Interviewer: The target is a DUF4097 domain-containing protein from Thermococcus.

Target sequence: MLFEDVREVHLNFVNGRVNVSAWDEDAVKVSYTKHGEVDLIVENMGGKLVINEKPRRKFRFLGIIKAEEGWVEMELKVPRGVPVNARNVNGELIAEGVRFTEVTTVNGEITLRNCEAELMKSVNGEIDAHLRVAGPLEVSTVNGDITVTIEELEGDVNVNCVNGDVTIRLTEFCDARIEAKKVNSDVELIGIPDGIIGTGEFPIRIKTVNGDVRVEII

Starting minibinder: MDLDEIFELVDLAQRAIQNMIDNYLSSGGGGISPEDFVEFVKDFSEEDFEEILDEINEAFFDRR

Predicted structure:
């Protein structure tokens, strides 16, 4: 399916395995495979492309359940710079070269390569993000590790983790100031004297409850 | 309940947890050990997200 004149994309799934990539066309390409009983609603509302998993109503007939859990496997190609808001309850989100306003999962993993993001949230699952540019950025998880690599900073970064390890990898081009607060954690700064890189213009605030923090220059 | 409402509840629960962490750190622990605080936050997060998961199950899966 091809959608022209898309200015923003919104994805909302319960059981989704989603791949998003940038391409050099002016249209959004949506390709998906449904597994089991699941339905999607795909609408372009004045340049806002919305893709939602439809709530299902089941009748239990004769006490027998014949449909397994449904899930969606989706590949999305978006024009460079078109913002994407992606939310999923269960499953994976994998992306390359995409600009996100939000990436959220409850039970699942977020894997970003050469992306931009403003908000990344998980409850139970890992966040592994390689960001070309970051800031403002918020990254949060409850149970799961956070690994974020940032090539350049343009604003503040806030990282919050309850149970899990936090690894932040920065380049020499990040004008960063590291501010870590912890309850039951060890903090290690590698190659970052006094917690400052470059001018230190942009704070990277890390708050953890249980788990180790590593911030390193790469 | 629709998916927008579900993700609003997730956001509210995560912000509540962040506020608990901020208050603990700013109070110098308030006489609560780090280990006890970790256990308290863990118990709180499991309760809130279990309710959210129950709403998802009612909306998307058949229950007996």
């Amino acid at each position: 399916m091809l959608f022209e004149d898309v200015r923003e994309v919104h994805l909302n799934f319960v059981n989704g395995r989603v791949n998003v990539s940038a391409w050099d066309e002016d249209a959004v390409k949506v390709s998906y495979t449904k597994h089991g009983e699941v339905d999607l609603i795909v609408e372009n509302m004045g340049g806002k492309l919305v893709i939602n998993e439809k709530p299902r109503r089941k009748f239990r007939f004769l006490g027998i359940i014949k449909a397994e859990e449904g899930w969606v496997e989706m590949e999305l190609k978006v024009p460079r710079g078109v913002p994407v808001n992606a939310r999923n309850v269960n499953g994976e989100l994998i992306a390359e070269g995409v600009r996100f306003t939000e990436v959220t999962t409850v039970n699942g993993e977020i894997t970003l390569r050469n992306c931009e993001a403003e908000l990344m949230k998980s409850v139970n699952g890992e966040i592994d993000a390689h960001l070309r540019v970051a800031g403002p950025l918020e990254v949060s998880t409850v149970n799961g590790d956070i690994t974020v690599t940032i090539e350049e900073l343009e604003g503040d970064v806030n990282v919050n983790c309850v149970n899990g390890d936090v690894t932040i990898r920065l380049t020499e081009f990040c004008d960063a100031r590291i501010e870590a607060k912890k309850v039951n954690s060890d903090v290690e700064l590698i190659g970052i004297p006094d917690g400052i890189i470059g001018t230190g213009e942009f704070p990277i605030r890390i708050k953890t409850v249980n788990g180790d923090v590593r911030v390193e220059i790469i | 309940m629709d998916l927008d409402e579900i993700f609003e509840l997730v956001d509210l629960a995560q912000r509540a947890i962040q506020n608990m962490i901020d208050n603990y750190l700013s109070s110098g622990g308030g006489g609560i050990s780090p280990e006890d605080f970790v256990e308290f936050v863990k118990d709180f997060s499991e309760e809130d997200f279990e309710e959210i998961l129950d709403e998802i199950n009612e909306a998307f899966f058949d229950r007996r």

Designer: All structures and binding effects here come from computation, and none has been measured.

Interviewer: The first trial is Leu53→Gln, in the binder's second helix. What happens?

Designer: Predicted affinity rises. Leu53 only grazes the target's Val106 and Asn107, whereas Gln53 hydrogen-bonds to Asn107. An amide probably suits that polar neighbor better than a hydrocarbon does, even though the binder's Asp62 loses contact with the target's Lys58. This design becomes the reference, the one to build on and compare against.

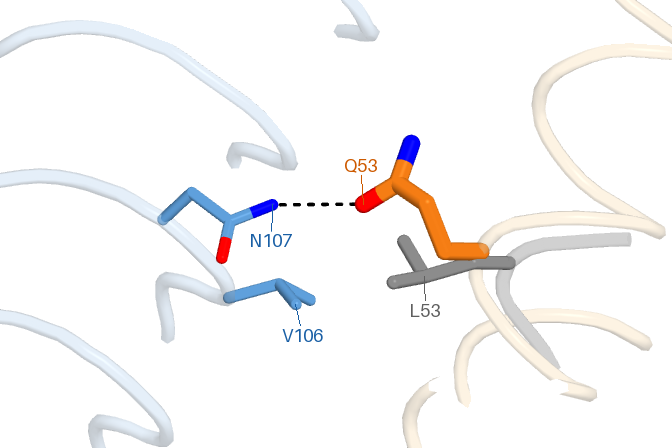
Leu53→Gln beside the target's Val106 and Asn107, with the old side chain gray, the new one orange and target residues blue. Each close-up shows one of several predicted models, with close polar atoms joined by dashes; the text counts only contacts that most of the models share.

Interviewer: What about Gln18→Phe + Ile21→Val, in the first helix?

Designer: Computed binding goes up, and both swaps stay. Gln18 rests against the target's Asn160, while Phe18 also covers Cys161 and Val162. Val21 keeps the contact Ile21 has with the target's Val209. The ring's broader nonpolar contact is a plausible cause, but the swaps come together, so neither can take the credit.

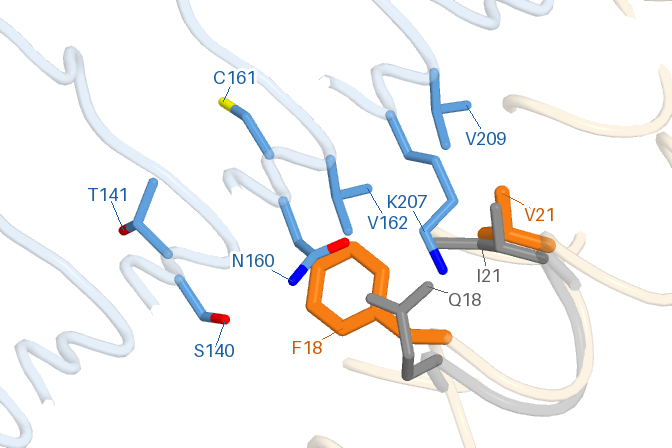
Gln18→Phe + Ile21→Val with the target's Asn160, Cys161, Val162 and Val209.

Interviewer: And Val10→Met + Phe61→Leu?

Designer: The predicted effect is neutral, so the reference stands. In the first helix, Val10 just brushes the target's Val106 and Val123, and the longer Met10 settles against Thr104, Lys121, Ser122 and Val123. In the binder's tail, Leu61 only skims the target's Val14 and Glu69, where Phe61 sits firmly. A gain and a loss may be cancelling.

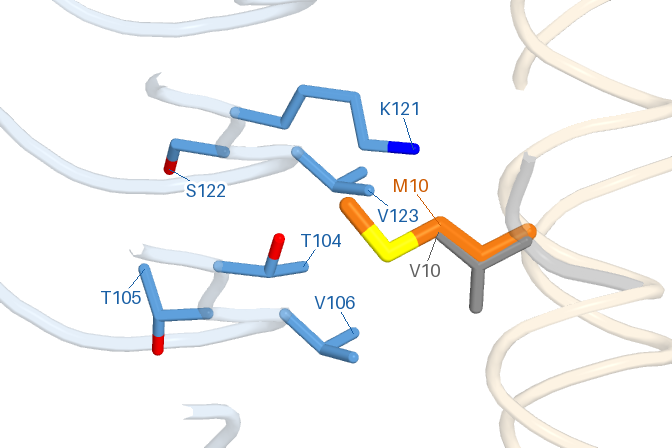
Val10→Met near the target's Thr104, Lys121, Ser122 and Val123.

Interviewer: What does Leu3→Val do, near the start of the first helix?

Designer: Computed binding holds steady, and we keep leucine. Leu3 lies against the target's Asn12, Phe13 and Val14, but the shorter valine reaches only Asn12. Elsewhere, the binder's Phe7 picks up the target's Val106, and its Gln14 hydrogen-bonds to Lys121, which may compensate.

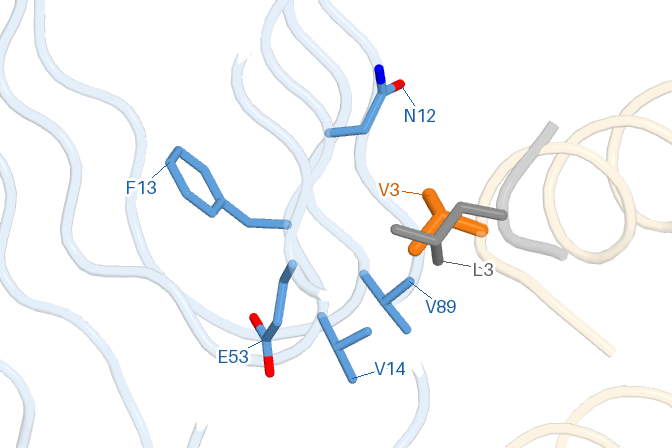
Leu3→Val beside the target's Asn12, Phe13 and Val14.

Interviewer: How does Val38→Ala + Asp62→Gly fare?

Designer: Predicted affinity is about the same, and neither swap is kept. Val38, in the second helix, leans on the target's Val209 and Asn210, which alanine hardly reaches. In the tail, Asp62 meets the target's Ile65, while glycine only grazes its Arg60. Those contacts seem to contribute little.

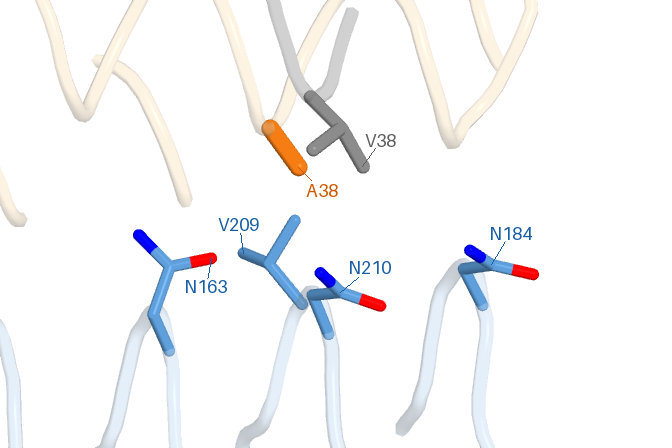
Val38→Ala facing the target's Val209 and Asn210.

Interviewer: Next is Gln14→Lys + Phe37→Tyr, one in each helix.

Designer: That pair is far less likely to bind, by the model, and is dropped. In the reference, Gln14 hydrogen-bonds to the backbone of the target's Ser122 and touches Val142, while Phe37 rests on the target's Val183. The variant cannot be placed reliably, so its contacts are unknown. A positive charge near the target's Lys121 could be unwelcome, as could a hydroxyl on a ring with nonpolar surroundings.

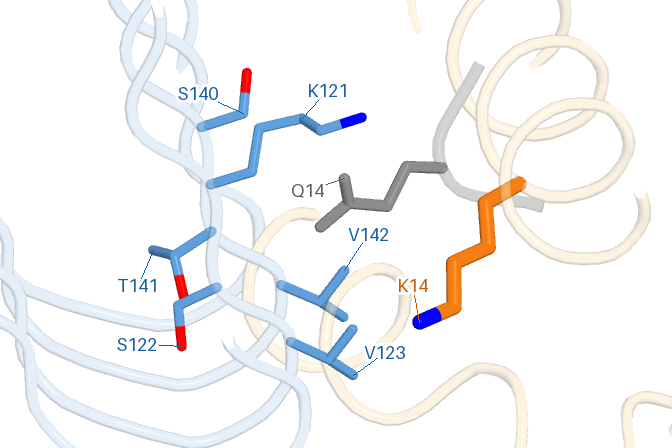
Gln14→Lys, laid onto the earlier design's pose, near the target's Lys121, Ser122 and Val142.

Interviewer: And Gln14→Ser + Phe37→Leu, at the same positions?

Designer: Computed binding goes down sharply, so the reference is unchanged. Ser14 loses glutamine's hydrogen bond and its contact with the target's Val142, and merely brushes Val123. Leu37 still meets the target's Val183, but the binder's Leu25 no longer does. Serine may be too short to span the gap, though the smaller side chain at 37 could share the blame.

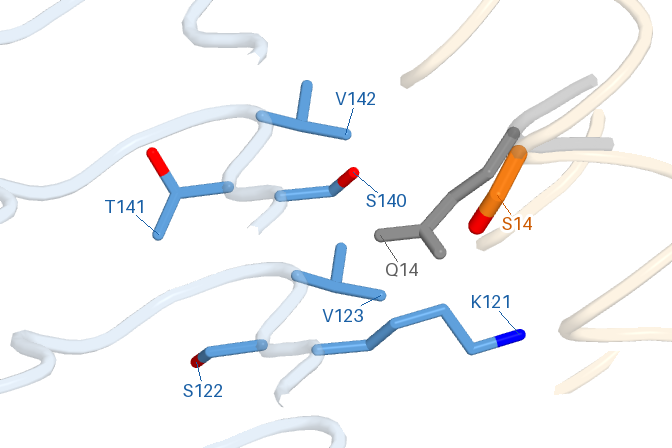
Gln14→Ser with the target's Ser122, Val123 and Val142.

Interviewer: What about Gln14→Met alone?

Designer: The predicted effect is positive, giving a new reference. Methionine gives up the hydrogen bond to the target's Ser122 but nestles among Lys121, Val123, Ser140, Thr141 and Val142. Filling the space between those valines with a flexible, nonpolar chain appears to be worth more than the polar bond.

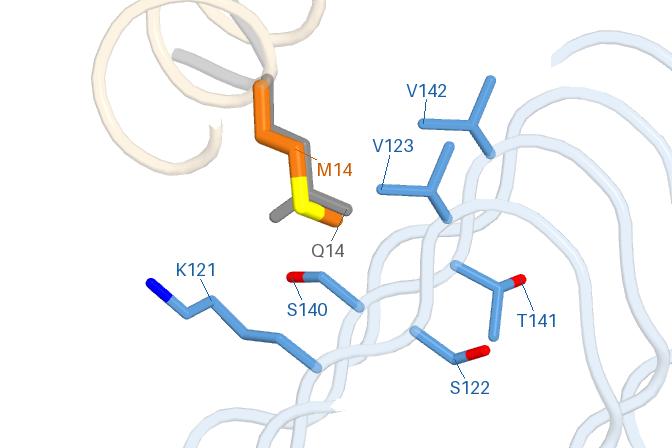
Gln14→Met among the target's Lys121, Val123, Ser140, Thr141 and Val142.

Interviewer: Then Phe7→Glu + Phe18→Leu, both in the first helix?

Designer: Predicted affinity falls steeply, and both rings are retained. Phe7 spreads across the target's Arg87, Asn88, Val89 and Thr104. Glu7 trades that for salt bridges to Arg87 and Lys121, and comes close to the like charge of Glu102. Leu18 touches the target's Asn160 and Lys207, losing phenylalanine's contact with Ser140, Cys161 and Val162. Either swap could be costly, and the new salt bridges do not rescue the pair.

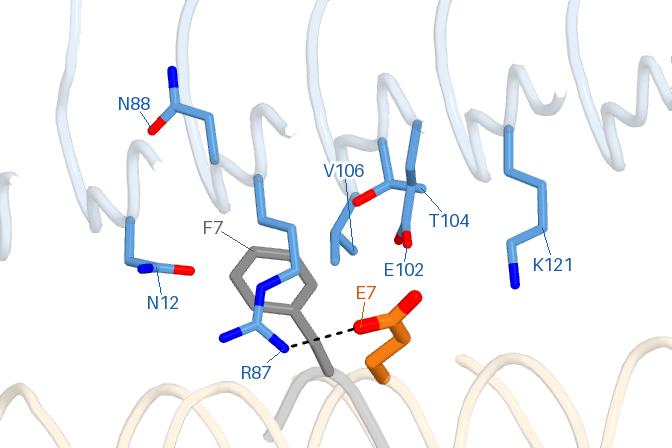
Phe7→Glu near the target's Arg87, Glu102, Thr104 and Lys121.

Interviewer: What comes of Ile56→Leu + Phe61→Trp?

Designer: They are predicted to destabilize the complex, so we leave them out. In the second helix, Leu56 meets the target's Val89 just as isoleucine does. Phe61 sits against the target's Val14, Asn15 and Glu69, whereas the bulkier tryptophan keeps Glu69 but shifts to Arg56 and Lys58. The binder's Gln53 also loses its hydrogen bond to Asn107. Either loss might matter, and I can't separate the swaps.

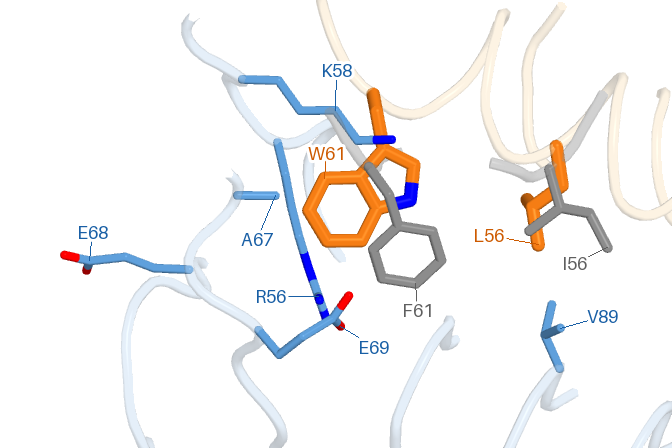
Ile56→Leu + Phe61→Trp with the target's Arg56, Lys58, Glu69 and Val89, the old binder laid onto the new pose.

Interviewer: How about Phe7→Asn by itself?

Designer: Computed binding goes down, and Phe7 stays. Asparagine hydrogen-bonds to the target's Asn12 and Arg87 but gives up the ring's contact with Asn88, Val89 and Thr104. The binder's Asp4 also loses its salt bridge to Arg87, though its Asp11 gains one. Together with the glutamate variant, this suggests that broad coverage matters more here than polar bonds.

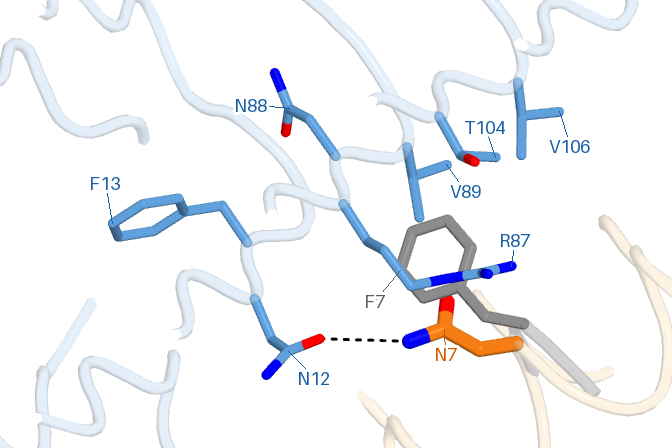
Phe7→Asn beside the target's Asn12, Arg87, Asn88, Val89 and Thr104.

Interviewer: And Val41→Lys, in the second helix?

Designer: The predicted effect is strongly negative, and the swap is discarded. Val41 sits against the target's Val162, and with lysine no trustworthy arrangement of the complex emerges. My inference is that a long, charged side chain fits poorly at this nonpolar contact, where it would have to shed water.

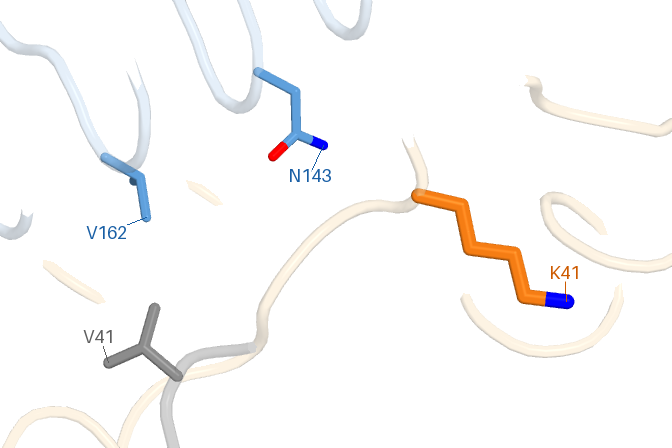
Val41→Lys, laid onto the earlier design's pose, near the target's Asn143 and Val162.

Interviewer: What does Phe61→Lys do in the tail?

Designer: It makes the design less likely to bind, by the model, so phenylalanine remains. Lysine still touches the target's Glu69, but the contacts with Val14 and Asn15 disappear. An opposite charge nearby apparently cannot replace the ring's fit. The leucine and tryptophan variants loosen or lose the Val14 contact too, and neither improves on its reference.

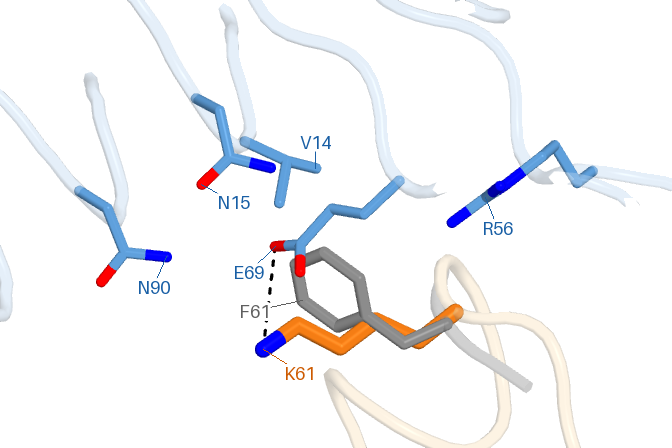
Phe61→Lys with the target's Val14, Asn15 and Glu69.

Interviewer: What about Val41→Ile + Lys42→Asn?

Designer: Predicted affinity rises, and the pair joins the reference. Lys42 has no lasting contact with the target, whereas Asn42 hydrogen-bonds to its Asn163. Ile41 stays nonpolar but touches the target's Val162 and Val209 only lightly, a looser contact than Val41 has with Val162. The new amide pairing is an appealing explanation, though no trial isolates it.

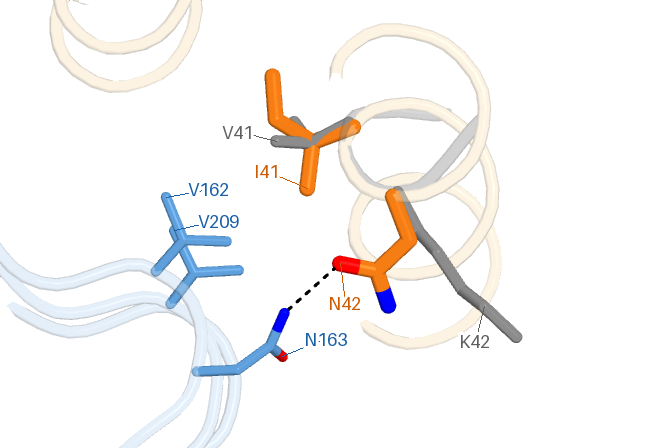
Val41→Ile + Lys42→Asn near the target's Val162, Asn163 and Val209.

Interviewer: And Glu55→His, further along that helix?

Designer: Computed binding is essentially unchanged, and the reference keeps glutamate. Neither side chain makes steady contact with the target, which probably explains why removing the negative charge matters so little.

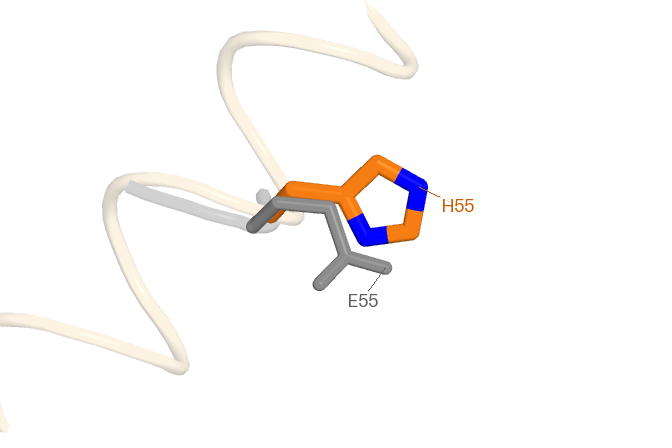
Glu55→His, with no target residue close enough to be drawn.

Interviewer: How does Met14→Glu + Ala59→Val turn out?

Designer: The predicted effect is negative, so neither is adopted. Met14 fits against the target's Lys121, Val123, Ser140 and Val142, all of which glutamate only skims, with no salt bridge to the lysine. At the end of the second helix, Val59 touches the target's Pro55 but lacks Ala59's backbone hydrogen bond to Arg56. A charge between valines could hurt, and so could the lost backbone bond.

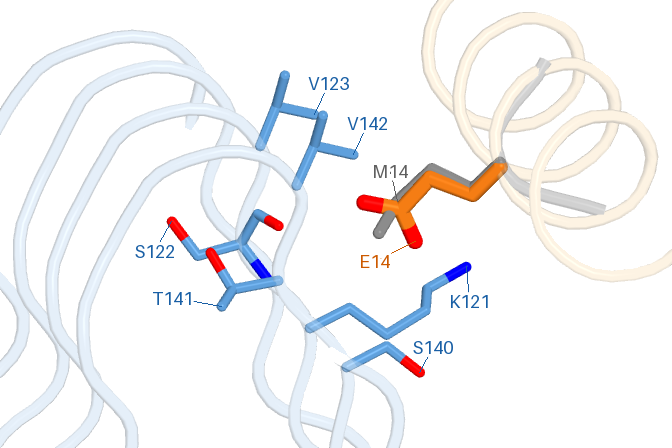
Met14→Glu among the target's Lys121, Val123, Ser140 and Val142.

Interviewer: Which design comes out best overall?

Designer: The one carrying Gln14→Met + Gln18→Phe + Ile21→Val + Val41→Ile + Lys42→Asn + Leu53→Gln. It is far more likely to bind than the starting design, by the model, and its interface is predicted with confidence.

Final sequence: MDLDEIFELVDLAMRAIFNMVDNYLSSGGGGISPEDFVEFINDFSEEDFEEIQDEINEAFFDRR

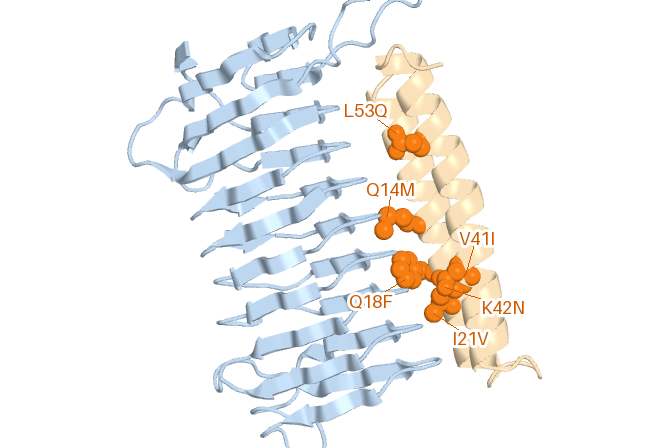
The whole final complex, with the target pale blue, the binder pale orange and side chains that differ from the start as orange spheres.

Interviewer: So what does this target want from a binder?

Designer: The predictions favor nonpolar side chains along its valine-rich loops. On the binder's first helix, that means a broad ring at 7 over the target's Arg87 and Val89, and methionine at 14 between Val123 and Val142. Phenylalanine at 18 over Cys161 and Val162 fits the pattern, though it is only tested alongside other swaps. On the second helix, the favored design has Phe37 against the target's Val183 and Val209, and a nonpolar residue at 41 near Val162. In the tail, Phe61 covers the target's Val14 and Asn15.

Polar groups are favored where they find a loop asparagine: the binder's Gln53 with Asn107 and, less certainly, its Asn42 with Asn163. The binder's Asp4, Asp11 and Asp22 form salt bridges to Arg87, Lys121 and Lys207, although no trial swaps them. Binder positions 3, 38, 55 and 62 look more forgiving.

The predictions argue against lysine at 41 or 61 and against trading the ring at 7 for polar bonds. With less certainty, because those swaps come in pairs, they also disfavor a short or charged side chain at 14.